# Reading the interface of a minibinder against ubiquitin-conjugating enzyme E2 variant 2

A phenylalanine ring sits on a helix near the N-terminus of the target, ubiquitin-conjugating enzyme E2 variant 2 from Protostomia. Around it lie leucines, charged side chains and two loops, forming the site addressed by a 76-residue helical minibinder.

Target sequence: MASNSYKVPRNFQLLRELEEAEKGCGDGSISWGLLHADDMQLNCWSCLIIGPPGTNFENRVYTLILECGVNYPIEPPSAKFVTKIRMKEVNDQTGVVDLRLLHMQSRSNSSPYSINGVLQEIRNAMTSKENRKLSQPPEGSSF

Starting binder: SRALRRDRRAVRELAARSRADEARRAGDGTERGVERRRHQRQQRQELEEYAEHSDDPAMIALLARLFLRYLRILAQ

The predicted pose of the binder on its target:
């Protein structure tokens, strides 16, 4: 008998993700947390990506803001870099990430989006041949 | 099942306490007070609806715990 679980509501999914962030899972190359501790809507997330080795991003610290809208996790969050970066998927002037250019298709209605998943795919894209050797803005500069 | 009935009862008791708290705070007419009660009510209703329709007691128990976590965020 397969479970017919009712869908987990948005804020409860985000509360689970907040707990995941506090545990510090993974290899430390990505982290996330609430931008403001009193965010009743759980909508704004301060996120960090460490640039992968073998790329011009290597060891640089990238801060991003993710915003989870009312239809999250059915719809992906928006993502915007605070730290300047040169990537195909990122607008040079605004830092806004075009998530459609990432390999982030919802798995045919089977998997909702997650903050961890979005950040992993952004970091993955840094290693692509199109991105890995792009000339980068000065380290630590901001949009 | 026994676990499902237990967890649904726990959710009903939690929701009742949340309703009582909302009623006690109803005099706070500030924008933040109104917004807090709106979010508390919405999340309480979503928890109740989940518990009523789900057959997954572990998830019901988890969501009840997360609701308490959310109340702490609202208190900030």
């Amino acid at each position: 008998m397969a479970s017919n679980s009712y869908k987990v509501p948005r804020n409860f999914q985000l509360l689970r993700e907040l707990e995941e962030a506090e545990k510090g899972c993974g290899d430390g190359s990505i982290s996330w947390g609430l931008l403001h501790a009193d965010d009743m809507q759980l909508n704004c997330w301060s996120c960090l990506i460490i640039g992968p080795p073998g790329t011009n991003f290597e060891n640089r610290v990238y801060t991003l803001i993710l915003e989870c809208g009312v239809n999250y996790p059915i719809e992906p969050p928006s993502a915007k870099f605070v730290t300047k970066i040169r990537m195909k998927e990122v607008n040079d002037q605004t830092g806004v990430v075009d998530l459609r250019l990432l390999h982030m298709q919802s798995r045919s209605n089977s998997s909702p989006y997650s903050i961890n998943g979005v950040l992993q795919e952004i970091r993955n894209a840094m290693t692509s041949k199109e991105n890995r050797k792009l000339s980068q803005p000065p380290e630590g500069s901001s949009f | 099942s026994r676990a499902l009935r237990r967890d649904r009862r726990a959710v009903r008791e939690l929701a009742a306490r949340s309703r009582a708290d909302e009623a006690r705070r109803a005099g706070d007419g500030t924008e933040r007070g109104v917004e807090r009660r709106r979010h508390q009510r919405q999340q309480r209703q979503e928890l109740e609806e989940y518990a009523e329709h789900s057959d997954d007691p572990a998830m019901i128990a988890l969501l009840a715990r997360l609701f308490l976590r959310y109340l702490r965020i609202l208190a900030q």

All structures and outcomes here come from computation, with no experimental measurement. Substitutions are always in the binder, and each design is compared with the reference, the best design so far, which is initially the starting binder.

## Design 1

Q: What do L62A and L63F do on the binder's third helix?

A: The pair is predicted to diminish binding greatly. A62 gives up leucine's contact with target R16. F63 keeps target V8 and F12 and adds P9, but binder E46 and E49 lose hold of the target's N-terminal loop. The ring may crowd that loop, though neither substitution is tested alone.

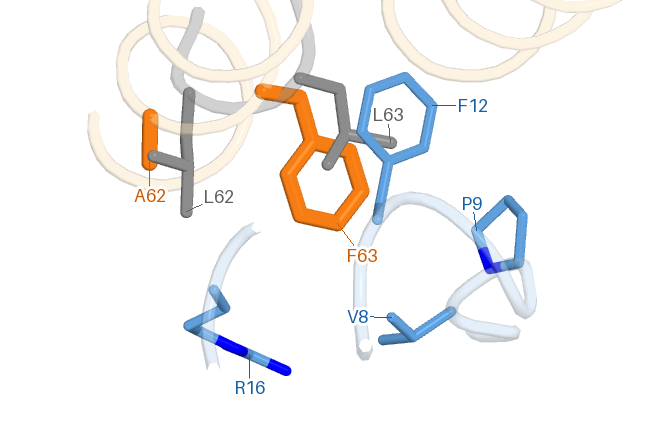
L63F and L62A beside target V8, P9, F12 and R16, with old side chains gray, new ones orange and target residues blue. Dashes in these pictures mark polar contacts in a single prediction; the discussion ignores those that don't recur across predictions.

## Design 2

Q: How does L66K fare on the same helix?

A: It is predicted to bind far worse. L66 lies against target F12, L15, R16 and E19, whereas the lysine variant has no reliable placement. Lysine probably brings a charge into a spot that needs snug nonpolar packing.

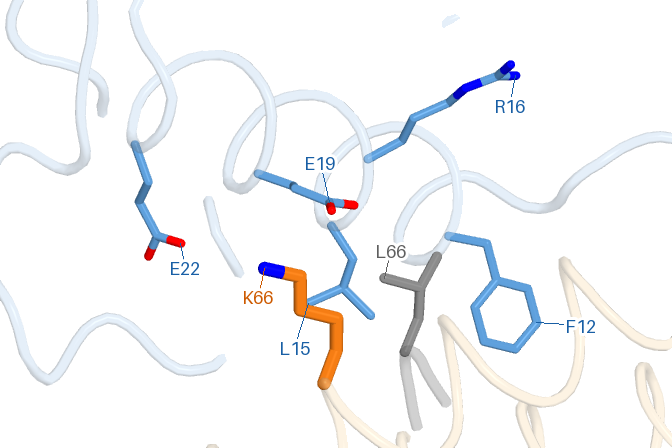
L66K with target F12, L15, R16, E19 and E22.

## Design 3

Q: What follows from L47A in helix 2 together with L74P near the end of helix 3?

A: This design comes out far behind in the prediction. A47 only grazes target F12, which leucine covers, while P74 keeps target M40 and adds Q41. The binder shifts, and its R32, E35 and H39 all leave M40. Lost bulk or proline's disturbance of the helix could be responsible.

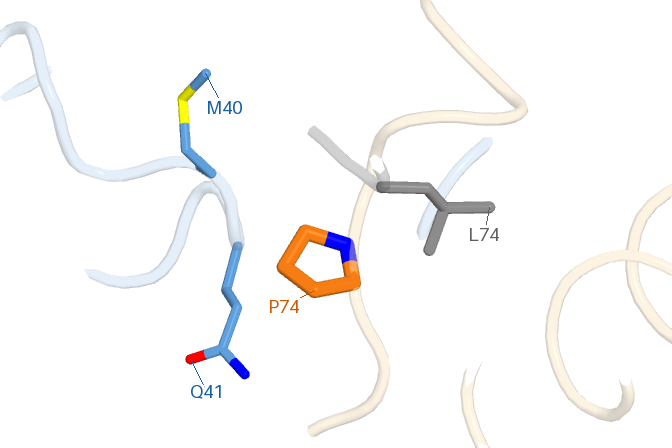
L74P near target M40 and Q41, with the old binder superimposed on the new pose.

## Design 4

Q: What is the effect of Y50D in helix 2 with Q76N at the C-terminus?

A: The result is far inferior by the score, and its pose is uncertain. In the reference, Y50 spreads across target Y6, K7 and V8, while Q76 merely brushes target A37 and D38. Exchanging that broad ring for a short acid is the likelier cause.

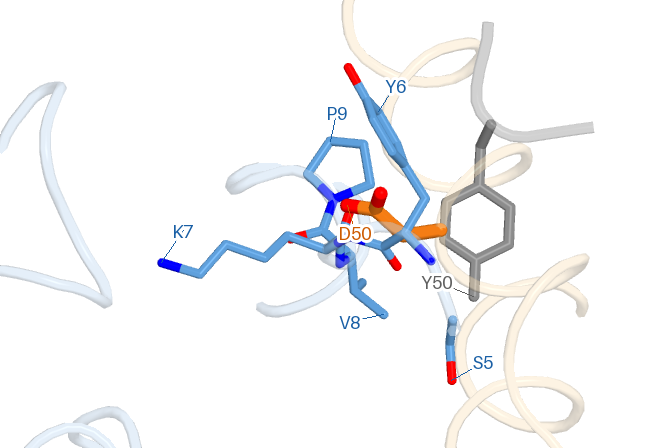
Y50D, overlaid on the earlier design's pose, with target S5 through P9.

## Design 5

Q: How do E46F and E49D affect helix 2?

A: Predicted binding is much worse. F46 retains target P9 and adds F12, but the shorter D49 loses glutamate's hydrogen bond to target Y6 and hardly reaches it. Binder R32 and H39 also release target M40. Contacts gained around target N11 and F12 evidently fail to compensate, and the two substitutions' effects cannot be separated.

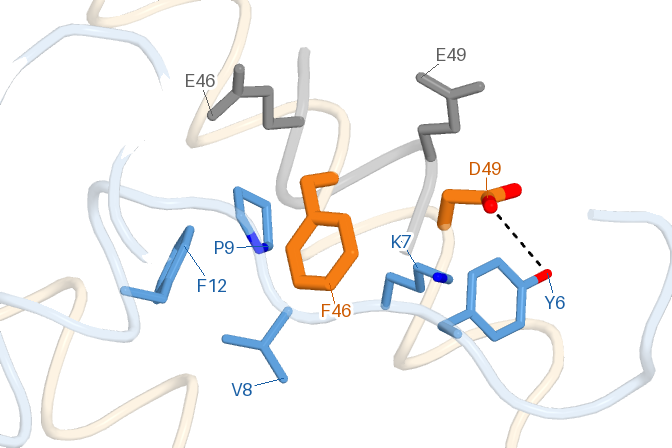
E46F and E49D with target Y6, K7, V8, P9 and F12.

## Design 6

Q: What happens with Y70Q in helix 3?

A: The substitution is predicted to diminish binding sharply. Y70 rests on target L15, M40 and L42 and hydrogen-bonds to the M40 backbone; glutamine keeps only L15. Binder H39 gains hydrogen bonds to that backbone and to target Q41, but these apparently cannot replace a ring bridging the target's helix and loop.

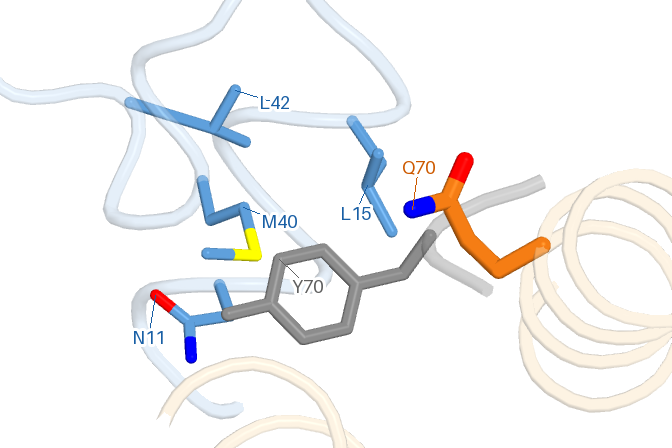
Y70Q among target N11, L15, M40 and L42.

## Design 7

Q: Where does S54G, in the loop after helix 2, leave the design when paired with L66I?

A: It comes out far behind in the prediction, with no dependable pose. S54 has no stable target contact, while L66 is central. Isoleucine branches closer to the backbone and may fit poorly against target F12 and L15, although glycine could also loosen the binder's loop.

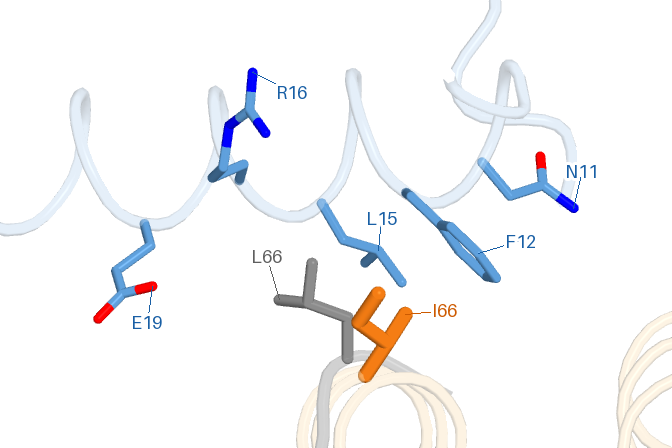
L66I with target N11, F12, L15, R16 and E19.

## Design 8

Q: What do R65M and R69A do along helix 3?

A: Together they are predicted to bind far worse. R65 forms a salt bridge with target E19, and R69 forms one with target E22 while leaning on L18. Neither replacement keeps a lasting contact, suggesting that this acidic stretch favors long, positive partners.

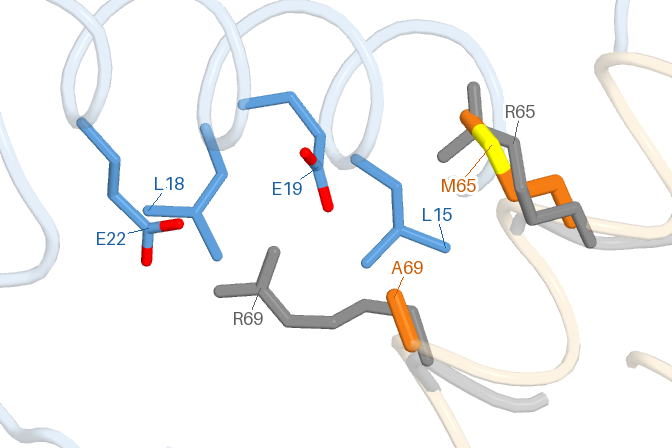
R69A and R65M opposite target L15, L18, E19 and E22.

## Design 9

Q: How does R69W perform alone?

A: By the score, it is greatly inferior. Tryptophan touches target L15, L18, E19 and E22 but cannot make arginine's salt bridge. Binder L66 also loses target F12, and binder R32 and Y70 lose their packing on target M40. The wider footprint seems to cost both charge pairing and the fit of neighbors.

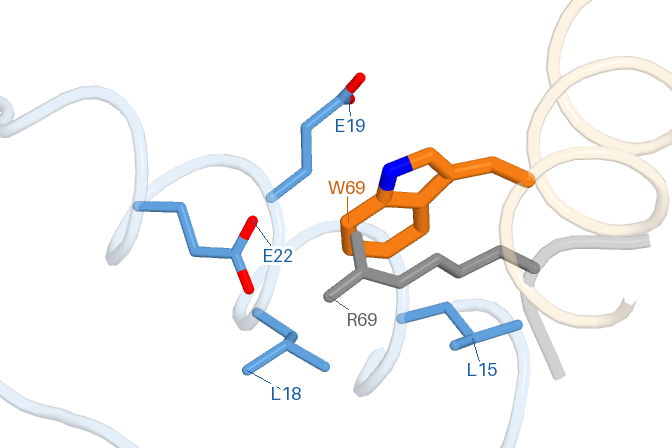
R69W with target L15, L18, E19 and E22.

## Design 10

Q: What results when E35D in helix 2 accompanies L66K?

A: Binding is predicted to be far worse, and the binder again cannot be placed reliably. E35 touches target M40 in the reference, but L66K produces this outcome by itself, so little can be learned about aspartate.

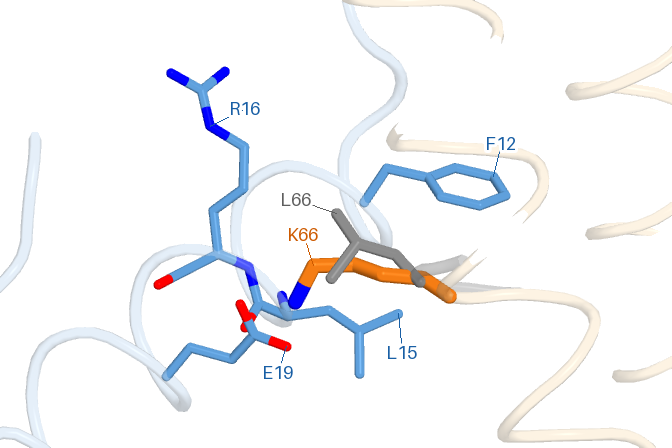
L66K, overlaid on the earlier design's pose, with target F12, L15, R16 and E19.

## Design 11

Q: What does R32Y do in helix 2?

A: It comes out behind in the prediction. Tyrosine preserves the packing on target M40 but drops arginine's salt bridge to target D38, which plausibly explains the decline. Binder L62 also loses target R16.

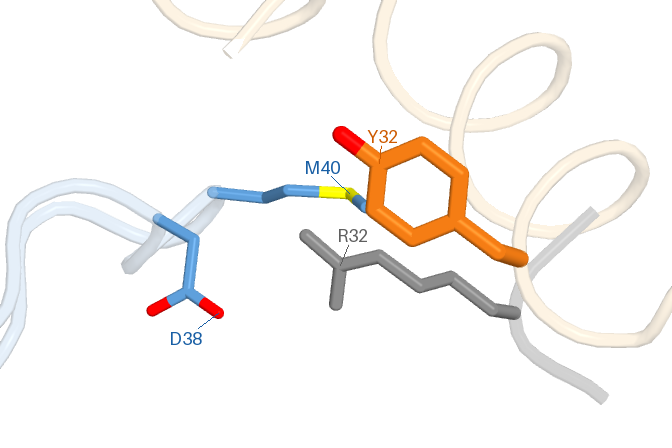
R32Y beside target D38 and M40.

## Design 12

Q: How do R36K in helix 2 and M59N in helix 3 compare with the reference?

A: Predicted binding is about the same, so the reference stays. K36 settles against target M40, which arginine only skims. N59 has faint contacts with target V8 and R16 in place of methionine's packing on V8, and binder L62 leaves R16. These changes may be minor or may cancel.

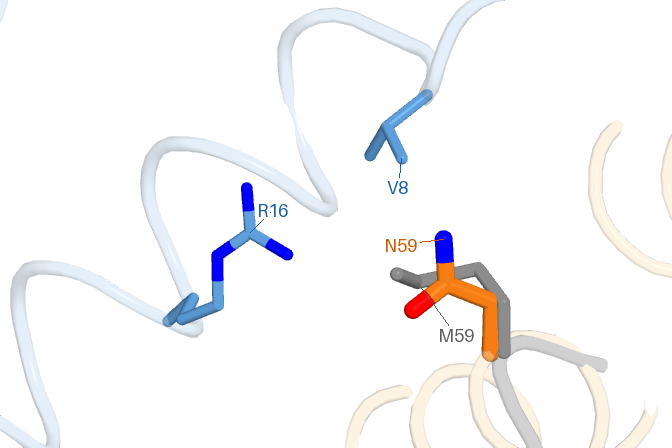
M59N near target V8 and R16.

## Design 13

Q: What is the effect of Q43A in helix 2?

A: It is predicted to boost binding and becomes the reference. Q43 touches and hydrogen-bonds to target N11, whereas alanine just brushes target F12; binder M59 also loses target V8. The contacts do not explain the gain. Alanine's preference for helices, or the removal of a polar group beside a nonpolar patch, may contribute.

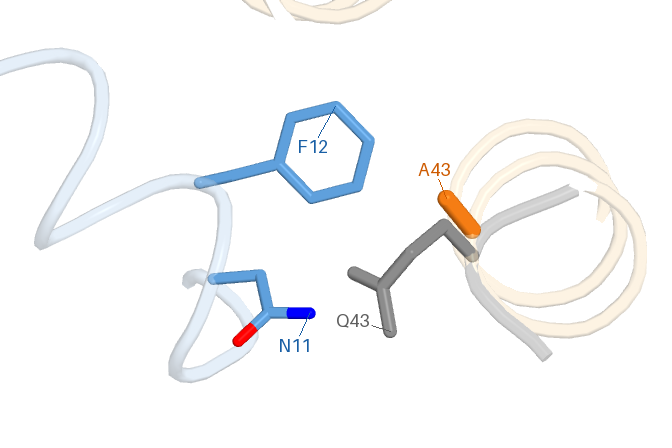
Q43A with target N11 and F12.

## Design 14

Q: With A43 in place, what do S54Y and L74Y do?

A: The design is predicted to bind much worse and has no trustworthy pose. In the reference, S54 lightly touches target Y6 and L74 rests on target M40. Either tyrosine could be too bulky for its position.

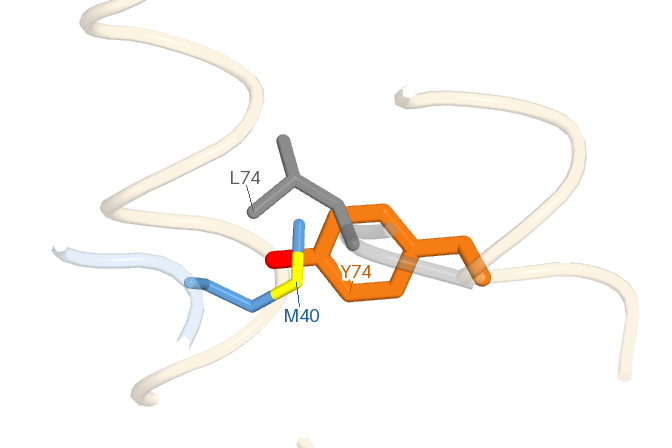
L74Y beside target M40.

## Design 15

Q: How does the reference respond to D7E in helix 1 and L63M in helix 3?

A: This design is superior by the score and becomes the reference, carrying both substitutions forward with Q43A. Binder position 7 makes no persistent target contact either way. L63 touches only target F12 in the outgoing reference, while flexible M63 reaches V8 too, and binder R32 regains its salt bridge to target D38. Methionine is the likelier contributor, but it is not tested alone.

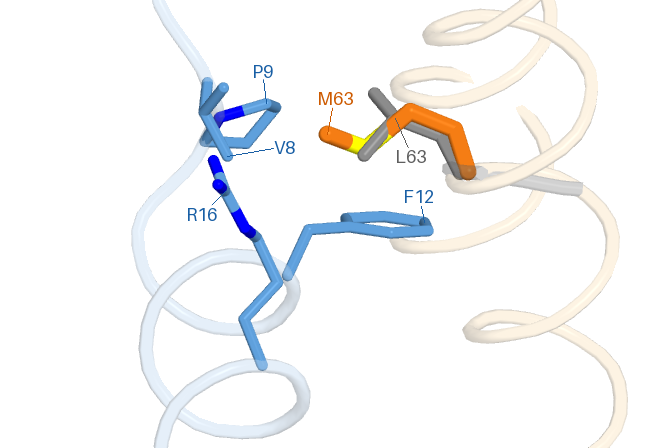
L63M with target V8, P9, F12 and R16.

## Design 16

Q: What follows from M63Y?

A: It is predicted to diminish binding strongly. Tyrosine keeps target F12 but loses V8. Also gone are binder A43's contact with F12, E49's hydrogen bond to target Y6 and R32's salt bridge to target D38. As with phenylalanine here, a rigid ring may fit poorly and displace its neighbors.

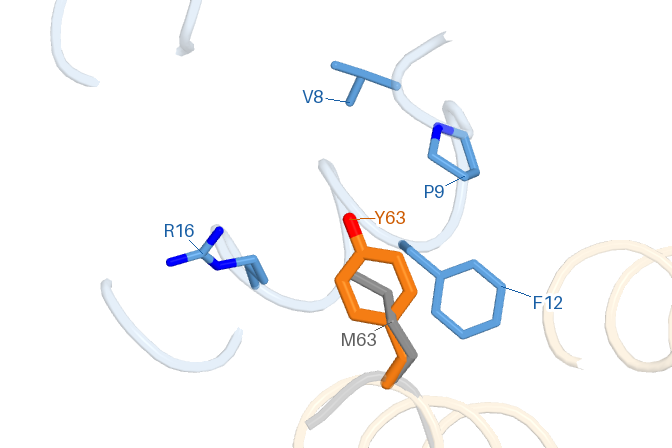
M63Y with target V8, P9, F12 and R16.

## What this target wants

The best design overall is design 15, with D7E, Q43A and L63M. It is predicted to bind far better than the start, and its modelled interface is confident.

Final binder: SRALRRERRAVRELAARSRADEARRAGDGTERGVERRRHQRQARQELEEYAEHSDDPAMIALMARLFLRYLRILAQ

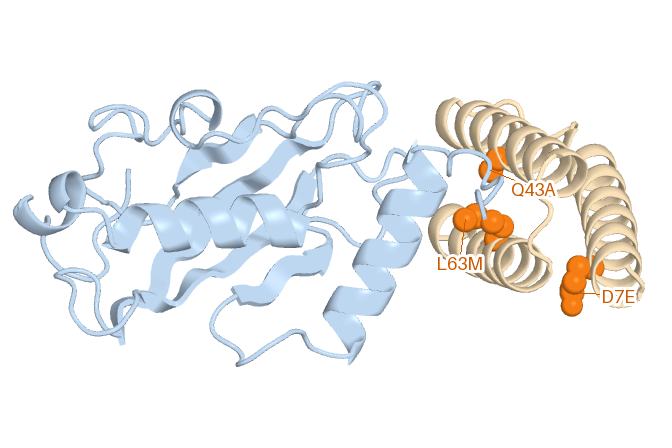
The final complex, with the target pale blue, the binder pale orange and side chains that differ from the start as orange spheres.

The predictions favor a closely fitted nonpolar center around target F12: leucine at binder position 66, flexible methionine at 63 and small alanine at 43, alongside F67. They favor tyrosine at 70 to span target L15, M40 and L42. With weaker evidence from paired substitutions, they support keeping L47, L74 beside target M40, and Y50 and E49 against the loop carrying target Y6.

Around this center, they favor arginines at binder positions 32, 65 and 69, facing target D38, E19 and E22 respectively. They disfavor lysine at 66, glutamine at 70, aromatic replacements for R32 or R69, and tyrosine, perhaps any large ring, at 63. Across these designs, shape and charge matching appear to matter more than simply adding contacts.